# Side-chain edits in a minibinder against a CHCC-type zinc finger protein

The target is Zinc finger CHCC-type domain-containing protein.

Target sequence: MSSPSAAAVTPIPANAQNRYEVTLSDLPLSCPMPGMALWNSHPKVYLPIVDDGGESTCPYCGAHYVLRD

Starting minibinder sequence: GPESPYARFHRVEAESQRKVKNGEEPDLEELAEAAFLAQKEAAGSKMSKENAVDAAEDEALEVFGDPELAKEVAEHMEEVLDRN

The predicted pose of the binder on its target:
Amino acid sequence: MSSPSAAAVTPIPANAQNRYEVTLSDLPLSCPMPGMALWNSHPKVYLPIVDDGGESTCPYCGAHYVLRD
Amino acid sequence: GPESPYARFHRVEAESQRKVKNGEEPDLEELAEAAFLAQKEAAGSKMSKENAVDAAEDEALEVFGDPELAKEVAEHMEEVLDRN
Repeated sequence: MSSPSAAAVTPIPANAQNRYEVTLSDLPLSCPMPGMALWNSHPKVYLPIVDDGGESTCPYCGAHYVLRD
Repeated sequence: GPESPYARFHRVEAESQRKVKNGEEPDLEELAEAAFLAQKEAAGSKMSKENAVDAAEDEALEVFGDPELAKEVAEHMEEVLDRN
């Protein structure tokens, strides 16, 4: 697969690493997050990341969220 | 076997959009139930009722572009949560 040039790169390859670091300002945490609204393949759901001990994974797309400072 | 929450949500959402486009009444209760099952799968016993209502309303607003329909879905979600 050819790598897109920097000028042709889509804005954010949301699924490239499937891992997102979030902060307290991102709570309550939803998947998709704001700014990811174009990802319409699953219903918007809130993930209980604090209750899950600071890490949570979306059951629909597999996105992994880690709560940081 | 029973339809997954993911598959159910897609089916109900598509049917609801078709109905609105055709001037028909969408089944907003069914849409709220699909959203409830999705939220329950994501959060289980840790589900926040307030967040579940907000998620259903936000999704309905994006799907229909109509704040009044979105509020109706939110009201239905509140009812689903009250009986579950």

Every structure and outcome described here is a prediction, and none comes from a measurement.

## Lys49→Arg/Glu62→Asp

The binder mutant Lys49→Arg/Glu62→Asp ranks higher than the starting design and becomes the best design so far. Both positions lie in helix 3 and keep their charge. Neither has a lasting contact with the target before or after, so the contacts do not explain the gain, and neither edit can be credited alone. Both are carried forward.

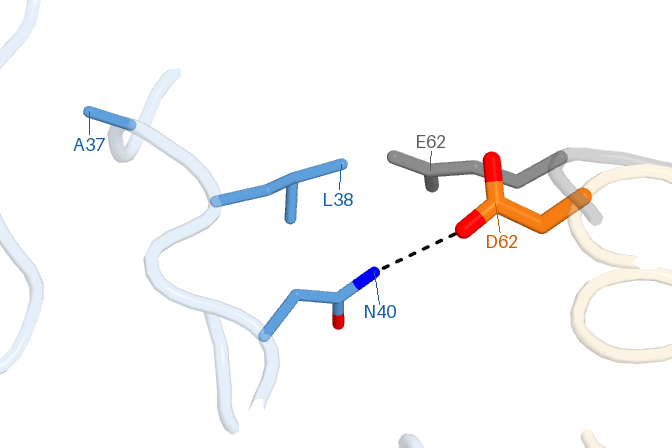
Binder edit Glu62→Asp, with the old side chain in gray, the new one in orange, and target residues Ala37, Leu38 and Asn40 in blue. Only one of the repeated predictions is pictured each time, with dashes for its possible hydrogen bonds; only those that persist from model to model count as bonds in the text.

## Phe9→Arg

In helix 1, Phe9→Arg is expected to hurt, and Phe9 stays. The phenylalanine rests against target Pro43. Arginine keeps that contact and adds a hydrogen bond to the backbone of target Lys44, while binder His10 gains contact with Pro43 and binder Ala38 loses it. An aromatic face probably suits the proline ring better than a flexible, charged chain does, even with the extra bond.

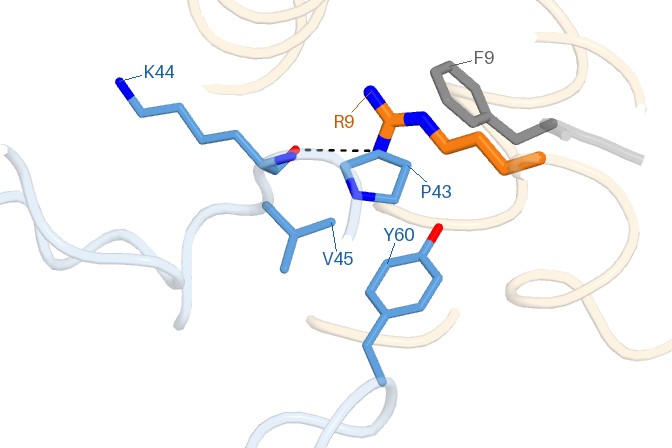
Binder edit Phe9→Arg with target Pro43, Lys44, Val45 and Tyr60.

## Tyr6→Leu

The Tyr6→Leu mutant ranks far lower and is set aside. From helix 1, the tyrosine lies against target Ser41, His42, Pro43 and Tyr60 and hydrogen-bonds to the Ser41 backbone. With leucine, the binder cannot be placed reliably on the target, which suggests that this design depends on the broad ring, its hydroxyl or both.

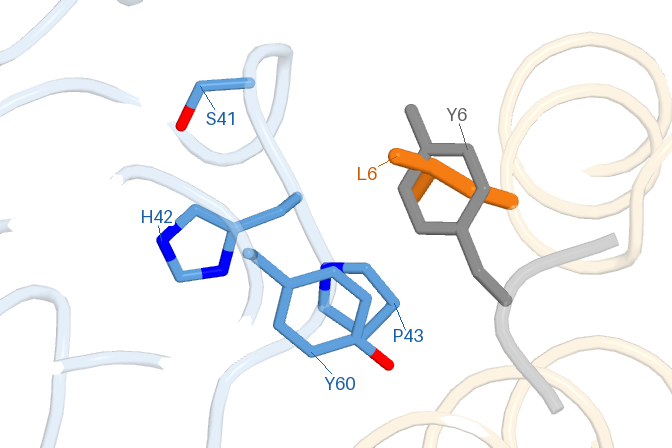
Binder edit Tyr6→Leu with target Ser41, His42, Pro43 and Tyr60.

## Ala55→Tyr

Ala55→Tyr, in helix 3, brings a large predicted loss and is dropped. The alanine methyl group touches target Tyr46, whereas the mutant has no dependable binding geometry. A likely reason is that the helix passes too close to the target to accommodate an aromatic ring.

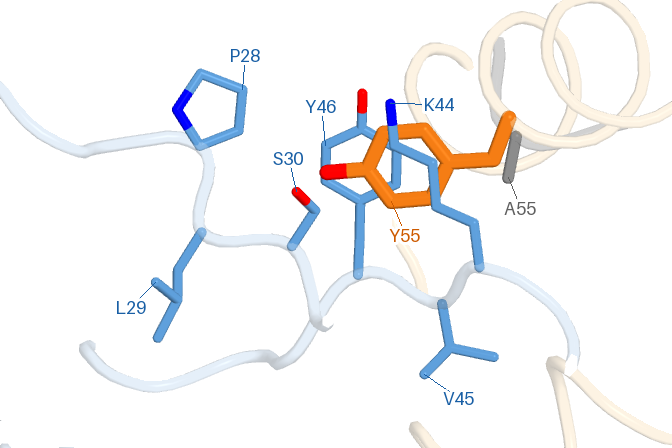
Binder edit Ala55→Tyr, overlaid on the earlier design's pose, with target Pro28, Leu29, Ser30, Lys44, Val45 and Tyr46.

## Ala35→Leu

The predicted effect of Ala35→Leu is positive, and the edit joins the best design so far. Alanine at this helix 2 position makes no persistent target contact, while leucine just grazes target Pro43. Elsewhere, binder Asp54 gains a hydrogen bond to target Tyr46. The longer nonpolar side chain may help cover the proline, though so light a touch is at best a partial explanation.

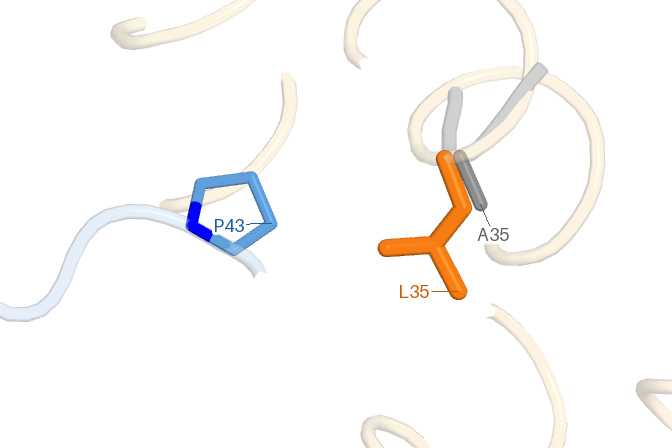
Binder edit Ala35→Leu beside target Pro43.

## Ala55→Asp

Ala55→Asp is predicted to destabilize the complex greatly, so alanine remains. In the best design so far, it sits against target Lys44 and Tyr46; with aspartate, the binder's placement becomes uncertain. A nearby lysine might seem to invite a negative charge, but aspartate is larger than alanine and costly to strip of water. As with tyrosine, lack of room is a plausible cause.

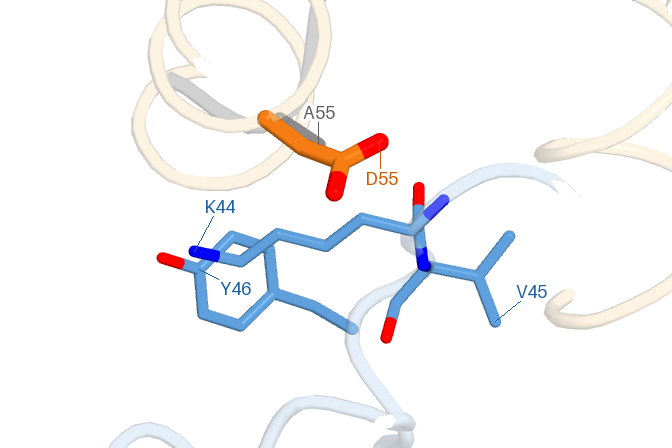
Binder edit Ala55→Asp, overlaid on the earlier design's pose, with target Lys44, Val45 and Tyr46.

## Glu59→Asn

Glu59→Asn, in helix 3, brings a large predicted gain and is carried forward. Both residues touch target Pro43 and hydrogen-bond to the backbone of target Lys44, but asparagine also nestles against that lysine. Binder Asp58 now lies against Lys44 too, and takes over from binder Asp54 in hydrogen-bonding to target Tyr46. Binder Ala38 loses its packing against target Tyr60.

The shorter, neutral amide may let helix 3 fit more closely while still bonding to the backbone. An acidic residue is not automatically the best neighbor for a lysine.

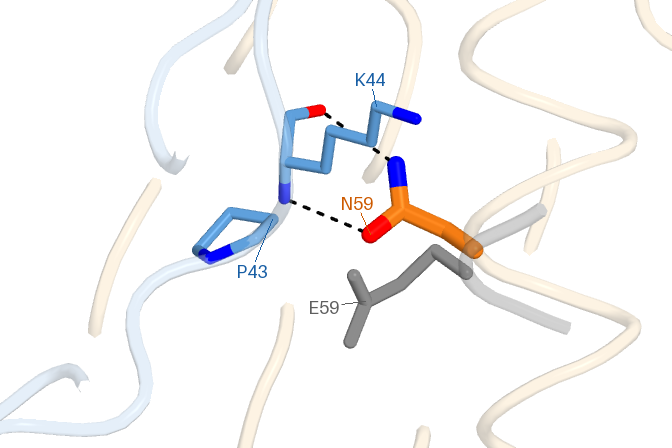
Binder edit Glu59→Asn with target Pro43 and Lys44.

## Tyr6→Leu alongside Leu35 and Asn59

Made on the updated design, Tyr6→Leu ranks about level with the best design so far, which keeps its tyrosine. Leucine preserves the contacts with target His42 and Tyr60 but gives up a hydrogen bond to the backbone of target Asn40, and binder Ala38 loses touch with target Pro43.

The same edit ranked far lower before Leu35 and Asn59 were present. Perhaps the rest of the interface now holds the binder in place with less help from position 6. The cost of an edit can depend on its background.

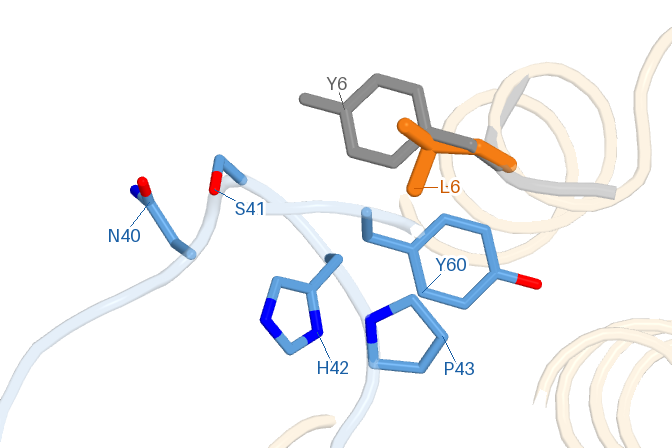
Binder edit Tyr6→Leu with target Asn40, Ser41, His42, Pro43 and Tyr60.

## Ala42→Phe

For Ala42→Phe the predicted effect is strongly negative, and the edit is discarded. This helix 2 alanine fits against target Val45 and Pro59, and the mutant yields no trustworthy arrangement of the complex. Phenylalanine matches the nonpolar character of the patch but probably far exceeds the space available.

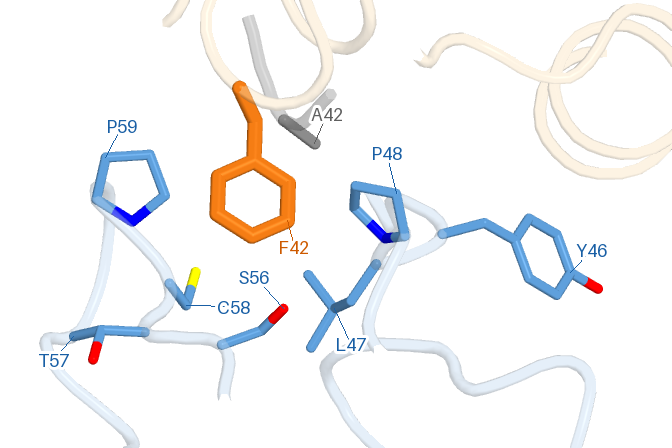
Binder edit Ala42→Phe with target residues including Tyr46, Leu47, Pro48 and Pro59.

## Ala55→Tyr alongside Leu35 and Asn59

Ala55→Tyr ranks far lower on this background too, and is not kept. This time the complex can be modelled: where alanine meets only target Tyr46, tyrosine also reaches target Ser30, Lys44 and Val45 and hydrogen-bonds to the Pro28 backbone. Binder Ser48 and Asn51 gain contacts as well.

However, binder Ala38, Asp54 and Asp58 lose their packing against target Pro43, Tyr46 and Lys44, respectively. The ring seems to win its new contacts by disturbing the existing fit.

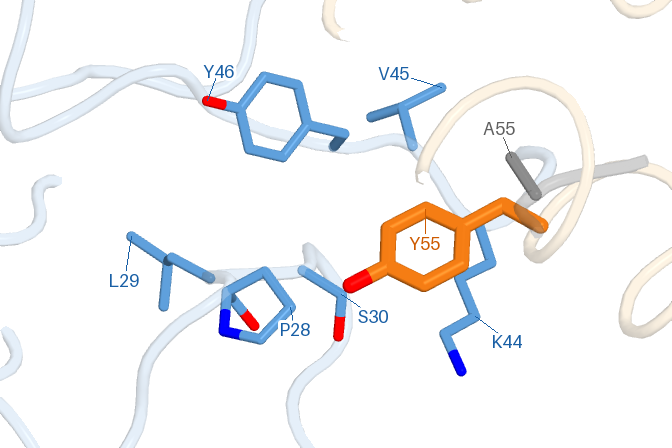
Binder edit Ala55→Tyr with target Pro28, Leu29, Ser30, Lys44, Val45 and Tyr46.

## Asn51→His

Asn51→His is predicted to make little difference, and Asn51 is retained. Either side chain reaches from helix 3 to target Tyr46, and histidine also touches target Pro28. The position appears to have room for a ring, but the added contact brings no evident benefit.

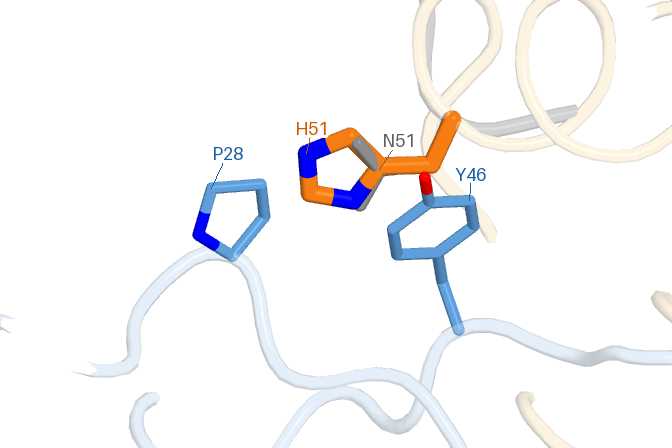
Binder edit Asn51→His with target Pro28 and Tyr46.

## Glu41→Arg

The Glu41→Arg mutant ranks lower and is left behind. Glutamate in helix 2 both touches target Tyr60 and hydrogen-bonds to it. Arginine lies along target Pro59 and Tyr60 without that bond. A carboxylate can accept a hydrogen bond from a tyrosine hydroxyl, whereas the arginine side chain is a donor, which may account for the loss.

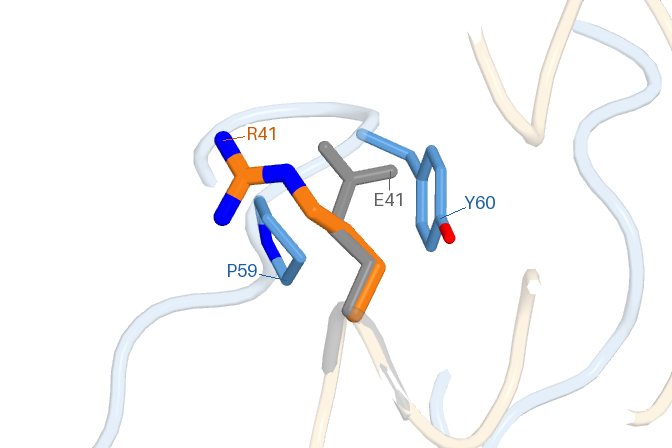
Binder edit Glu41→Arg with target Pro59 and Tyr60.

## Ala43→Gly

Ala43→Gly is expected to hurt badly and is not adopted. The helix 2 alanine presses against target Pro48, which glycine only brushes. Binder Ala38 shifts its packing from target Pro43 to Tyr60, and binder Asp54 and Asp58 no longer rest against target Tyr46 and Lys44. Removing the methyl group probably costs a snug contact, and glycine's flexibility may also weaken the helix.

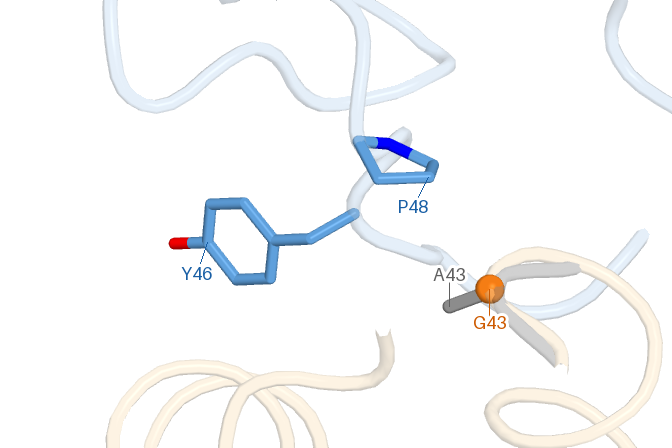
Binder edit Ala43→Gly with target Tyr46 and Pro48.

## His10→Lys

With His10→Lys, the predicted effect is roughly neutral, and the best design so far is unchanged. Histidine in helix 1 leans on target Ser41 and hydrogen-bonds to its backbone. Lysine keeps only the bond, while binder Tyr6 gains contact with target Pro43. This suggests that another hydrogen-bond donor can stand in for the ring.

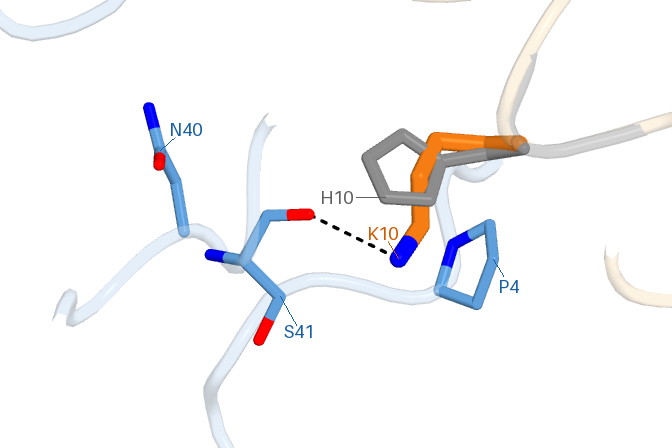
Binder edit His10→Lys, with the old binder overlaid on the new pose, near target Pro4, Asn40 and Ser41.

## Lys46→Ile

Lys46→Ile is predicted to destabilize the complex, so lysine stays. From a binder loop, it touches target Pro48 and Asp51, hydrogen-bonds to the Asp51 backbone and forms a salt bridge with target Asp52. Isoleucine holds no steady contact, and binder Ala38, Asp54 and Asp58 also lose packing. This acidic, helical part of the target appears to favor a long, positively charged partner.

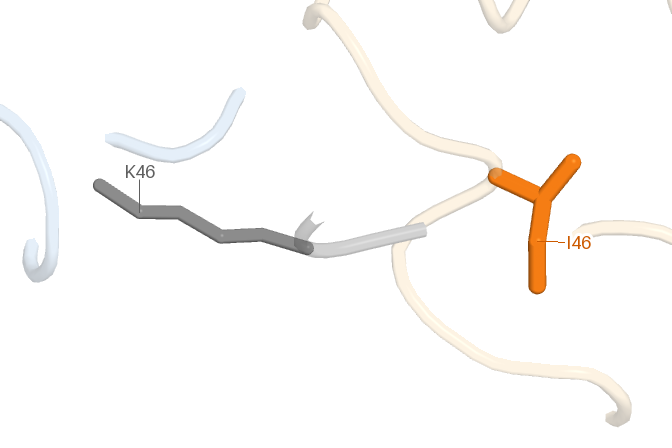
Binder edit Lys46→Ile, with the old binder overlaid on the new pose and no target residue close enough to draw.

## Ala43→Leu

Ala43→Leu gives a large predicted loss and is rejected. Leucine meets target Val45 in place of Pro48. Binder Gln39 loses its own contact with Val45, binder Ala38 leaves target Pro43, and binder Tyr6 loses its bond to target Asn40. New contacts by binder Tyr6 and Ala42 evidently do not compensate. Taken with the glycine mutant, this points to a site sized for a methyl group.

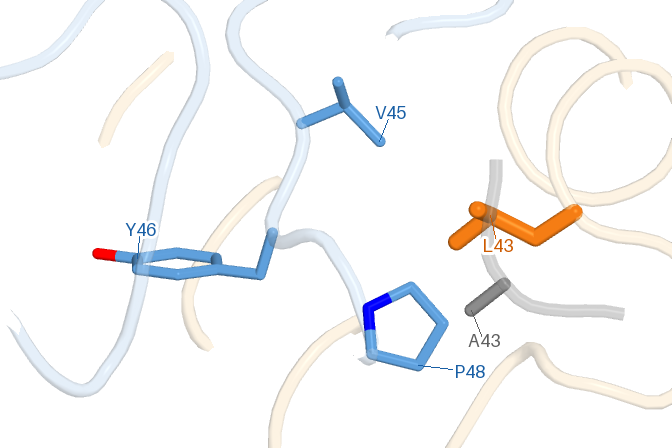
Binder edit Ala43→Leu with target Val45, Tyr46 and Pro48.

## Gln39→Tyr

In helix 2, Gln39→Tyr ranks far lower, and glutamine is kept. Both side chains lie against target Val45 and Tyr46, but only glutamine hydrogen-bonds to the Tyr46 backbone. Binder Asp58 also loses its bond to Tyr46 and its packing against target Lys44. The rigid ring probably cannot put a polar group where the amide sits, and its bulk may unsettle helix 3.

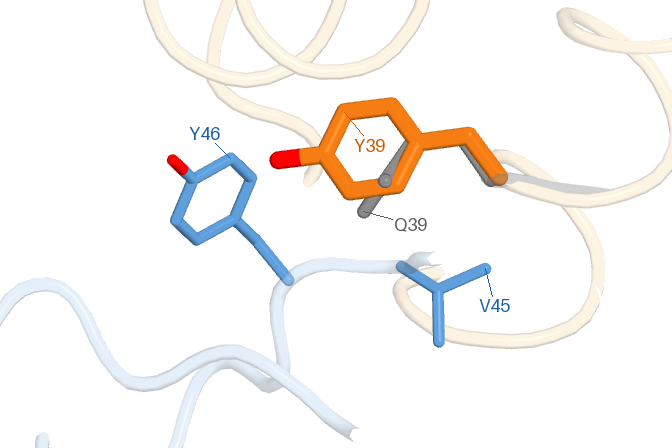
Binder edit Gln39→Tyr with target Val45 and Tyr46.

## His10→Tyr

The predicted effect of His10→Tyr is negative, so histidine remains. Tyrosine still touches target Ser41 but makes no hydrogen bond to its backbone, and binder Tyr6 loses its bond to the backbone of target Asn40. Since lysine keeps the Ser41 bond and holds its rank, that bond seems to matter more here than an aromatic ring.

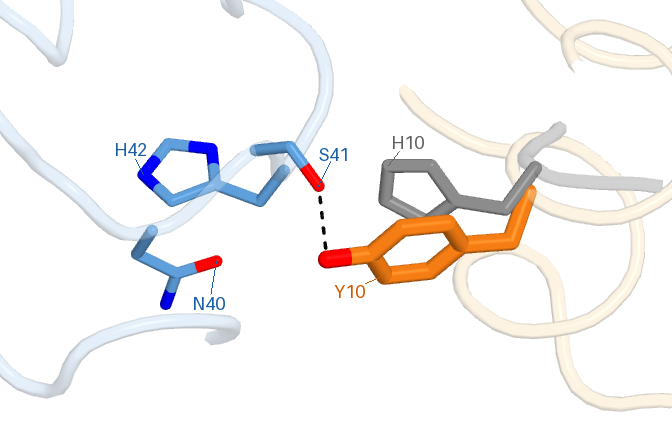
Binder edit His10→Tyr with target Asn40, Ser41 and His42.

## The final design and what the target favors

The best design overall carries Ala35→Leu/Lys49→Arg/Glu59→Asn/Glu62→Asp. It ranks far higher than the start, and its interface is predicted with confidence.

Final sequence: GPESPYARFHRVEAESQRKVKNGEEPDLEELAEALFLAQKEAAGSKMSRENAVDAAEDNALDVFGDPELAKEVAEHMEEVLDRN

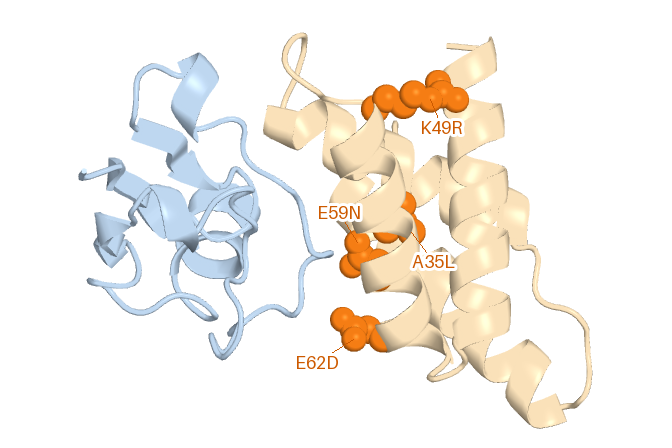
The whole final complex, with the target in pale blue, the binder in pale orange and the side chains that differ from the start as orange spheres.

The predictions favor a binder that fits closely along the target's loop from Asn40 to Pro48 and covers target Pro59 and Tyr60. Alanine is preferred at binder positions 42, 43 and 55: every larger residue tried there ranks far lower, as does glycine at 43. Near target Pro43, nonpolar side chains are favored, with phenylalanine ahead of arginine at binder position 9 and leucine ahead of alanine at 35.

The loop's exposed backbone calls for polar partners of suitable length. In the modelled complex, binder His10, Gln39 and Asn59 bond to the backbone of target Ser41, Tyr46 and Lys44, respectively, and asparagine is much preferred to glutamate at 59. Charged residues complete the interface, pairing binder Glu41 with target Tyr60, binder Lys46 with target Asp52, and binder Asp58 with target Lys44 and Tyr46.

The binder has some predicted latitude for lysine at 10, histidine at 51 and, in the later background only, leucine at 6. The predictions weigh against crowding the alanine sites, removing the loop's lysine, or trading a well-placed hydrogen bond for bulk, even when the new side chain touches more of the target.